Designing a small binder for a cyanobacterial VapC toxin

Binding this site meant covering a largely nonpolar surface of leucine, alanine, isoleucine and methionine side chains while accommodating the polar groups scattered among them. The target was a VapC family toxin from a type II toxin-antitoxin system of Cyanophyceae, possibly a single domain of the protein.

Target sequence: MKIVPDSNIILALAIPLPYTSVSLAKMQEWQQENTELIVPSLWSYEIVSSLRKGMAIGRISSEQAIAALESILAMGITEIPPTLRLHQLALEWSVRLKQTVAYDAAYLALAESQQAHFWTADRRLVDAANNCGASWVHHIGELQTG

Starting 64-residue minibinder: MKKFDAADFLKLRVDFYIENGNLEEALKKIEKVLKEFKETGGSEEDIEAAEAMKEKLEELLKKQ

Co-folded model of the target and the binder:
């Protein structure tokens, strides 16, 4: 089984966030089940940007950000390079989600193309995607059968 | 993915609380994780790492 985690689920493993406990439990479950984790190439840039934002607002030091980045990348999560088809799917998803940018849409496009399930802490995104019929989009607090 | 190193990530979060002056919160989080490791059969390495972090935090709290 393949899943796509959004970047903030993985970030929560290294930097305390309200959903850290749920992300930790889910990561343990995925590891025990030998679940394949895949992400778009955008993912690592989002991790770096989120860490920089934490630095800019004074939540984390540069040393904390570097250590978190090293540990997150050492997980060796498989990055899937973009293709024209993935970008076309992302444009379609951005329209369906009524978003003016395609970053969330890139995750949905990858998950759909790989028949994977997408996991996020963003309830609004889950609701929007489910309303479009994407039952394979989950909130991190949801139990996964499989 | 290779392996999720739970102890390494715990250290990152504990260091976050320590640097933010929340030593009691860091200790609370370590105690919860340690209980979960022992109840679910966590690895010896993870338990040893969590116990070492707990001991260090207890020493830091005594110096407060």
């Amino acid at each position: 089984m393949k899943i796509v985690p959004d970047s903030n689920i993985i970030l929560a493993l290294a930097i305390p966030l309200p959903y850290t406990s749920v992300s930790l439990a889910k990561m343990q479950e995925w590891q025990q089940e030998n679940t394949e984790l895949i992400v778009p190439s955008l993912w690592s840039y989002e991790i770096v940007s989120s860490l920089r934002k934490g630095m800019a607002i004074g939540r984390i030091s540069s040393e904390q950000a570097i250590a978190a980045l090293e540990s997150i990348l050492a997980m060796g999560i498989t990055e899937i390079p973009p293709t024209l088809r993935l970008h076309q799917l992302a444009l379609e998803w951005s329209v369906r989600l009524k978003q003016t940018v395609a970053y969330d849409a890139a995750y949905l496009a990858l998950a759909e193309s790989q028949q994977a399930h997408f996991w996020t802490a963003d309830r609004r995104l889950v609701d929007a995607a489910n309303n479009c019929g994407a039952s394979w989009v989950h909130h991190i607090g949801e139990l996964q059968t499989g | 993915m290779k392996k999720f190193d739970a102890a390494d990530f715990l250290k990152l979060r504990v260091d976050f609380y320590i640097e933010n002056g929340n030593l009691e919160e860091a200790l609370k989080k370590i105690e919860k994780v340690l209980k979960e490791f022992k109840e679910t059969g966590g690895s010896e390495e993870d338990i040893e790492a969590a116990e070492a972090m707990k001991e260090k935090l207890e020493e830091l709290l005594k110096k407060q």

All structures were modelled, and their implications for binding are estimates that no experiment has checked.

The starting binder met the target through its N-terminal loop (M1, K2, F4) and first helix (D8, F9, L12, R13, F16, Y17, E19). Each candidate was built on the current lead, initially this starting design, and compared with it. Substitutions always refer to the binder.

The first candidate, R13L with D15T, was predicted to diminish binding. Binder R13 had hydrogen-bonded to the backbone of target L13 and lain against target A14, P16 and L24, whereas binder D15 only grazed target Q64. Leucine cannot donate that side-chain bond, a plausible cost, but the candidate could not be reliably placed on the target.

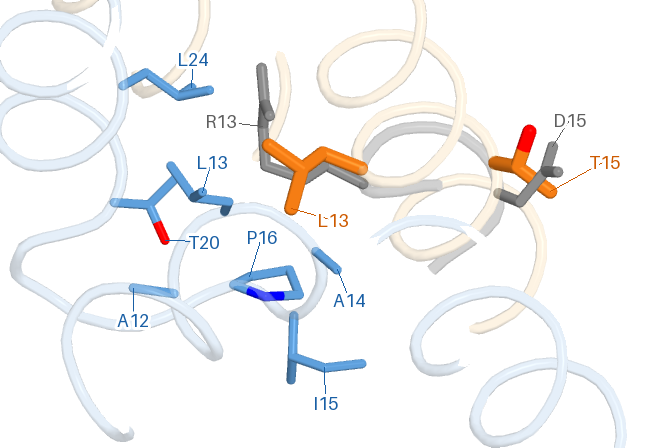
R13L and D15T near target L13, A14, P16 and L24, with old side chains gray, new ones orange and target residues blue. These views use one predicted model apiece and draw its polar contacts as dashes; the description keeps to bonds found in a majority of the models.

With D15E and F16L, predicted affinity decreased. The binder's F16 ring had covered target P16, R59 and I60. Since glutamate preserved the charge at the peripheral position 15, the smaller leucine seemed the likelier cause, although no dependable bound model emerged.

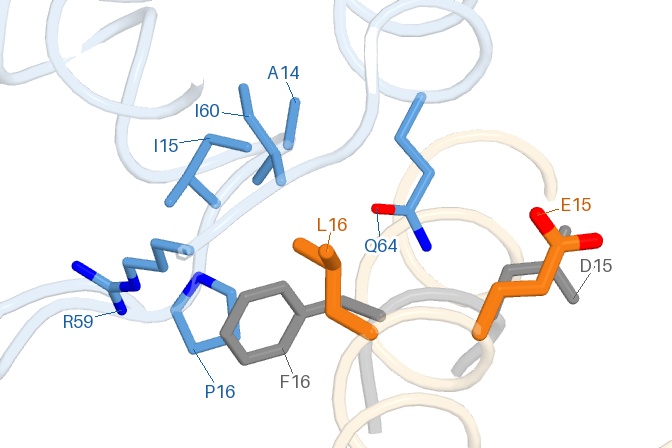
F16L and D15E beside target P16, R59, I60 and Q64.

Pairing K2I with F9Y made the modelled interaction much weaker. Binder K2 had formed a backbone hydrogen bond with target M75, and binder F9 had nestled among target L13, A14, S71, I72 and M75. A tyrosine hydroxyl may be costly to bury in such nonpolar surroundings, but the binding geometry was uncertain.

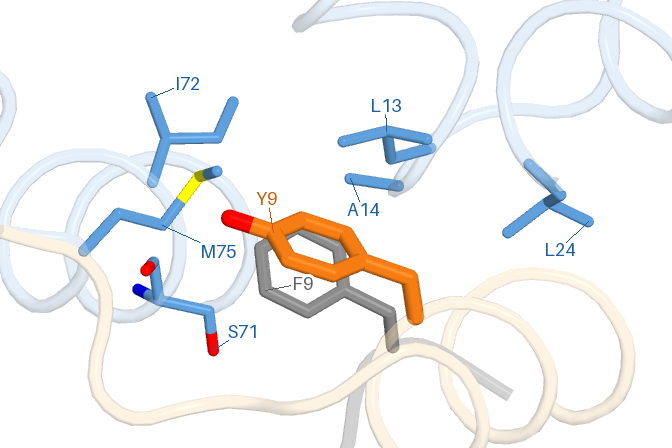
F9Y, overlaid on the earlier pose, among target L13, A14, S71, I72 and M75.

A6Q with D8R was expected to enhance affinity, and this candidate became the current lead. Glutamine reached target Q28 with a hydrogen bond where alanine had made no lasting contact. Arginine kept the aspartate's bond to target S71 and also laid its longer chain against that residue. Binder F4 gained a backbone bond to target Q31, while binder E19 lost its bond to target Q64. Either substitution could have supplied the benefit.

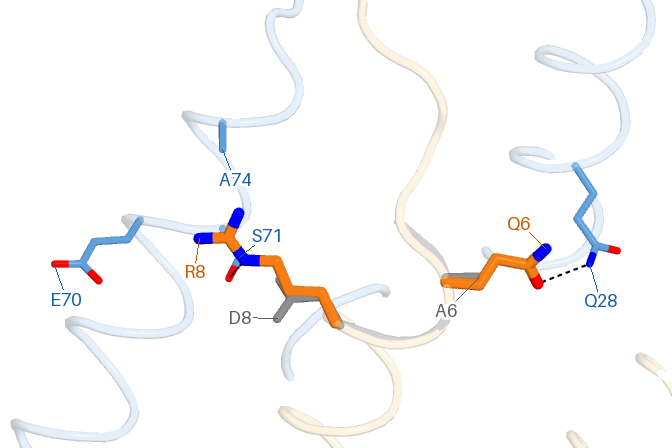
D8R and A6Q with target Q28, S71 and A74.

The combination of E19Y and N22E was predicted to be harmful. Tyrosine rested against target Q64 as glutamate had, and position 22 stayed clear of the target. The binder shifted, however, and its M1 lost contact with target M27, L37 and M75, which may have outweighed new contacts from binder F4 and D5.

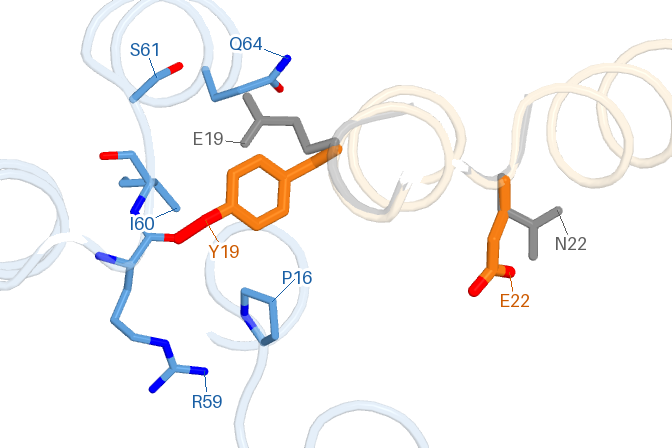
E19Y and N22E near target R59, S61 and Q64, with the old binder overlaid on the new pose.

When E19Y was instead paired with L12N, predicted affinity increased, and both were carried forward. Binder L12 had touched target A14, A67 and A68; asparagine kept the A14 contact and added a hydrogen bond to target S71. The tyrosine now spread across target R59, I60, S61 and Q64. Its differing fortunes suggested that the ring's value depended on how the helix was seated.

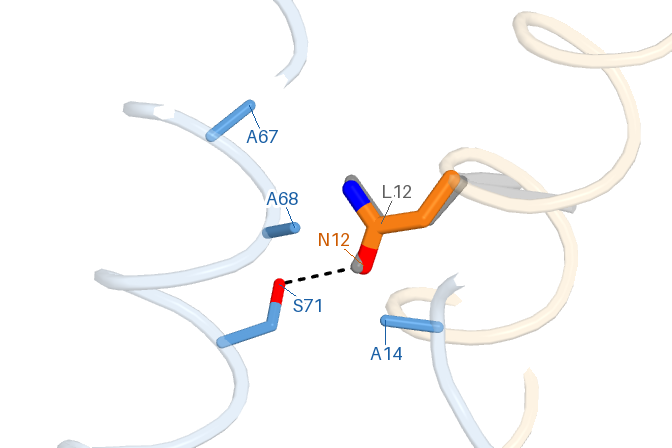
L12N beside target A14, A67, A68 and S71.

N12F with R13M was predicted to diminish binding sharply. Neither new side chain could reproduce the hydrogen bonds from binder N12 to target S71 or from binder R13 to the target L13 backbone. Those polar links may have helped position the helix, though the candidate had no trustworthy placement to confirm this.

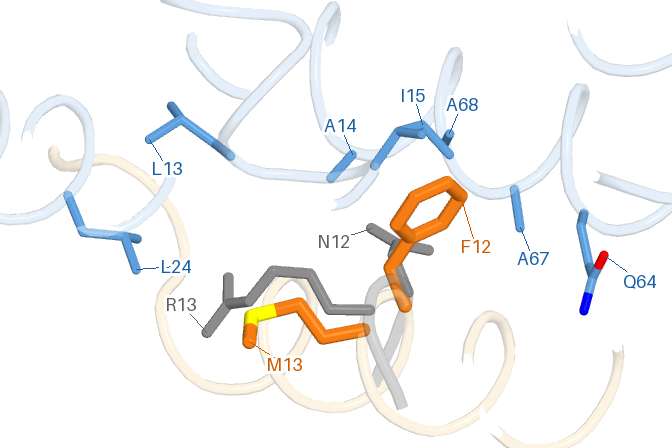
N12F and R13M, overlaid on the earlier pose, near target L13, A14, A67 and A68.

K2I together with F4M was expected to reduce affinity greatly. Isoleucine met target M27, Q31 and L37, but the backbone bond from position 2 to target M75 disappeared, as did binder M1's contacts with target M27, Q31 and M75. Methionine at position 4 kept target L13 and M27 but lost L24 and Q28, apparently covering less than the ring had.

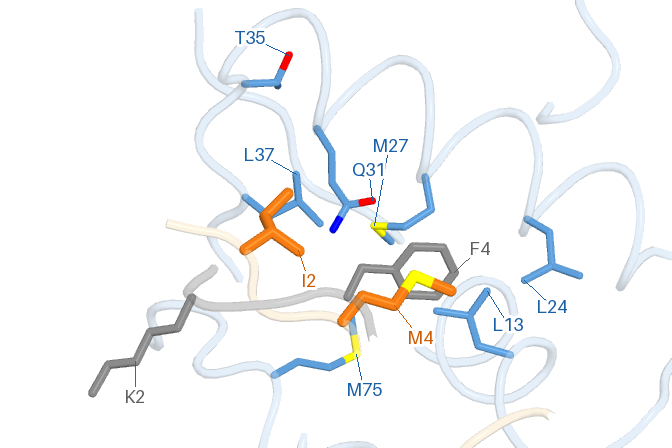
F4M and K2I among target L13, L24, M27, Q31 and L37.

Combining K2I with N22E was predicted to boost binding, and the pair entered the current lead. Isoleucine settled against nonpolar target L37 and I77, and binder K3 took over the backbone bond to target M75. The new glutamate lightly brushed target R59, which binder N20 also contacted. Binder M1 lost the same contacts as in the previous candidate, pointing to F4M as that candidate's likely liability.

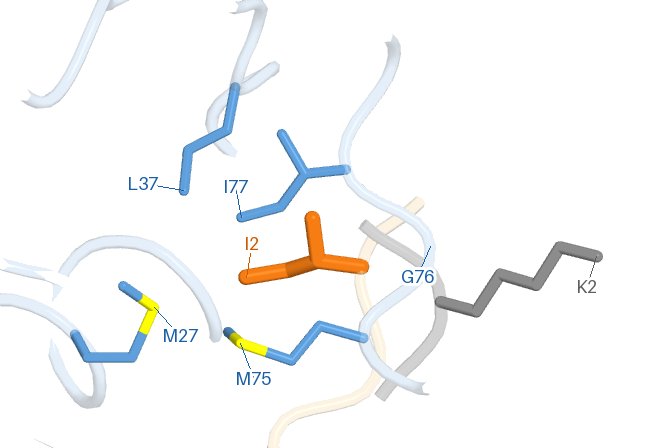
K2I beside target L37, M75 and I77.

R8Y and F16I left the modelled interaction weaker. Tyrosine lost the arginine's hydrogen bond to target S71 and scarcely reached that residue. Isoleucine at position 16 kept target I15, P16 and I60 but exchanged R59 for Q64. As with leucine earlier, an aliphatic side chain may have been a poor stand-in for the ring, although the lost bond could also explain the result.

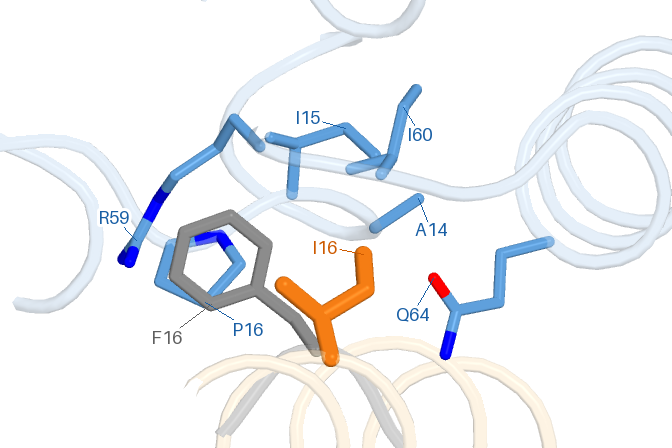
F16I with target I15, P16, R59, I60 and Q64.

K29D with E59S was predicted to be helpful, and both substitutions were retained. These positions, in the binder's second and third helices, had no consistent contact with the target before or after, so the contacts did not explain the gain.

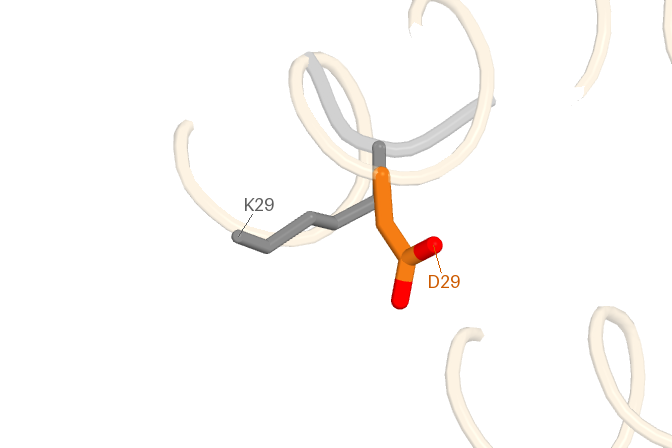
K29D, with no target residue close enough to be drawn.

Predicted affinity decreased steeply with F4S and Q6N. Binder F4 had spanned target L13, L24, M27 and Q28, while binder Q6 by now only skimmed target Q28. A small, polar serine would probably leave that hydrophobic patch uncovered, though the bound arrangement could not be modelled with confidence.

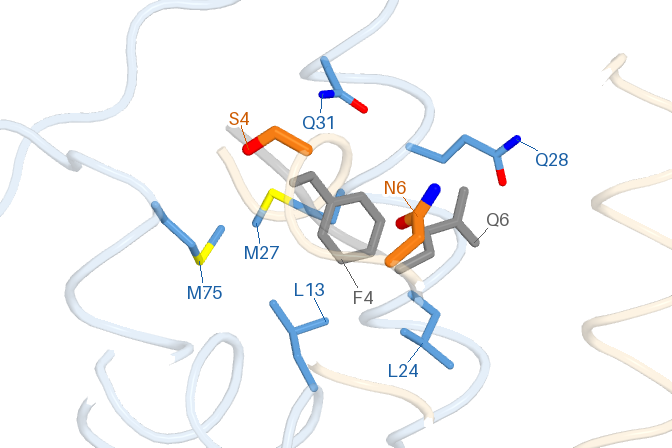
F4S and Q6N, overlaid on the earlier pose, near target L13, L24, M27 and Q28.

F4N with N20D also made the modelled interaction far weaker. Asparagine at position 4 touched target M27 and hydrogen-bonded to Q31 but abandoned L13, L24 and Q28. In the current lead, binder N20 bonded to both the backbone and side chain of target R59, and binder E22 formed a salt bridge with it. Aspartate replaced this network with its own salt bridge. The new polar contacts evidently failed to compensate for what was lost.

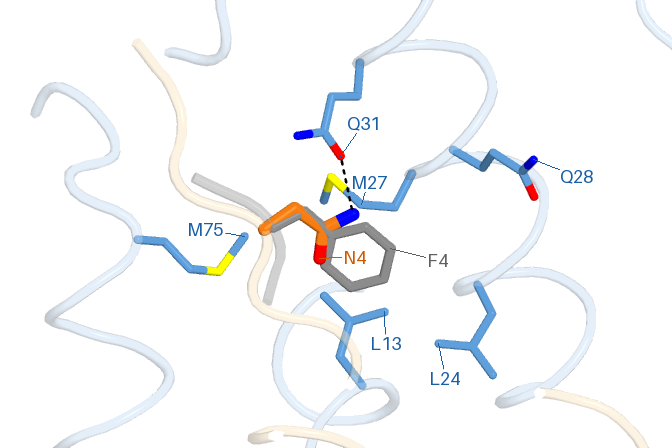
F4N among target L13, L24, M27, Q28 and Q31.

F9A and T40E were expected to reduce affinity. Alanine made only glancing contact with target L13 and A14 and none with S71, I72 or M75, probably leaving the phenylalanine's pocket underfilled. Glutamate at position 40, in the second helix, added merely a faint touch on target Q28.

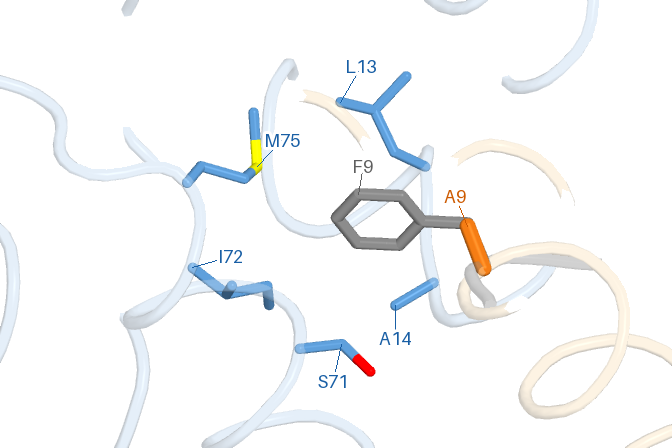
F9A facing target L13, A14, S71, I72 and M75.

The candidate carrying Q6R and Y17D was predicted to be very harmful. Arginine, like glutamine, hardly engaged target Q28. Binder Y17 had leaned on target P16, and aspartate nearly lost that contact. Aromatic rings pair well with proline, so position 17 was the more plausible source of the loss, though it was not tested alone.

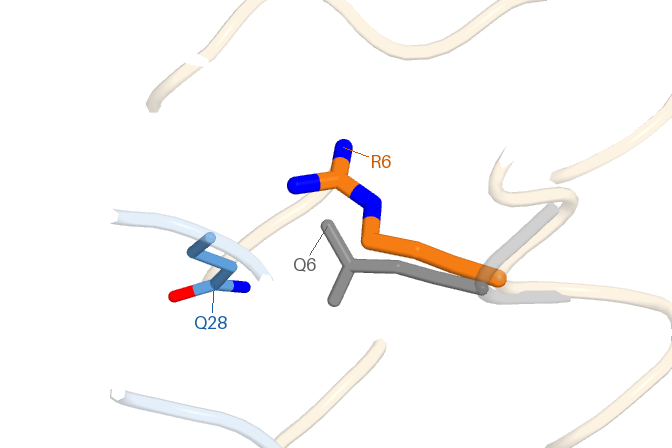
Q6R near target Q28.

With M1S and R13M, predicted affinity fell substantially. Serine loosened binder M1's contact with target N34. Methionine at position 13 retained only target P16, giving up L24 and the hydrogen bonds and close contacts with target L13 and A14. Every candidate lacking this arginine had fared worse, consistent with a need for both its long chain and its polar tip.

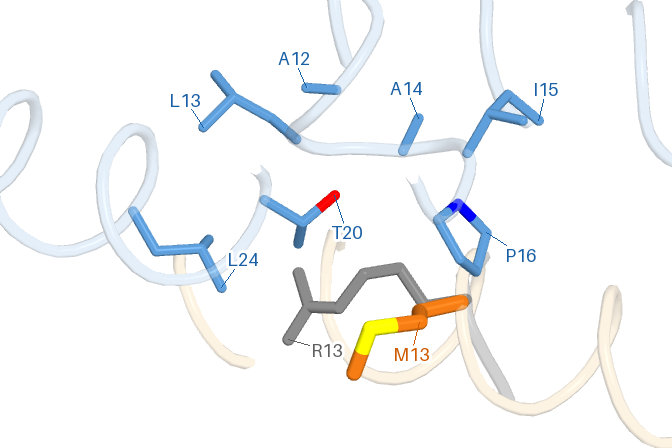
R13M near target L13, A14, P16 and L24.

F9I with E22R was predicted to diminish binding. Isoleucine reached only target L13 within the phenylalanine's pocket. Arginine at position 22 lost the salt bridge to target R59, which it would be expected to repel, and binder N20 lost a hydrogen bond there too. Either change could have contributed.

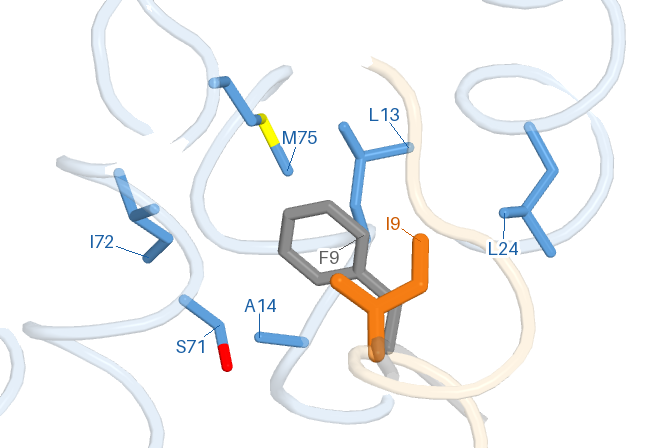
F9I among target L13, A14, S71, I72 and M75.

The best design overall carried K2I, A6Q, D8R, L12N, E19Y, N22E, K29D and E59S. Its interface was modelled with confidence, and its predicted binding was far stronger than that of the start.

Final sequence: MIKFDQARFLKNRVDFYIYNGELEEALKDIEKVLKEFKETGGSEEDIEAAEAMKEKLESLLKKQ

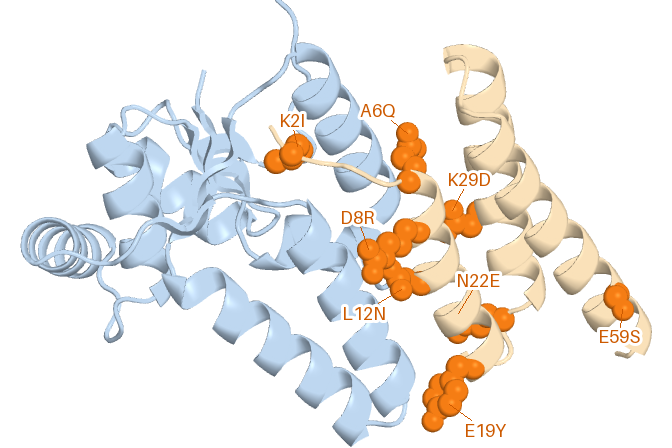
The final complex, with the target pale blue, the binder pale orange and side chains that differ from the start as orange spheres.

Although substitutions were only tested in pairs, the predictions favored an aromatic core with well-placed polar links. Binder positions 4 and 9 favored phenylalanine, covering target L13, L24 and M27 and target A14, I72 and M75, respectively. Binder F16 and Y17 supplied rings against target P16, and R13 tied the helix to the target L13 backbone. Around this core, the preferred arrangement had binder R8 and N12 bonding to target S71, I2 against target L37 and I77, and a loop backbone bond to target M75. Near target R59, it had a tyrosine at binder position 19, a neutral amide at 20 and an acid at 22. The predictions argued against shrinking the core rings or making them more polar, swapping R13 for a purely hydrophobic residue, and placing positive charge beside target R59.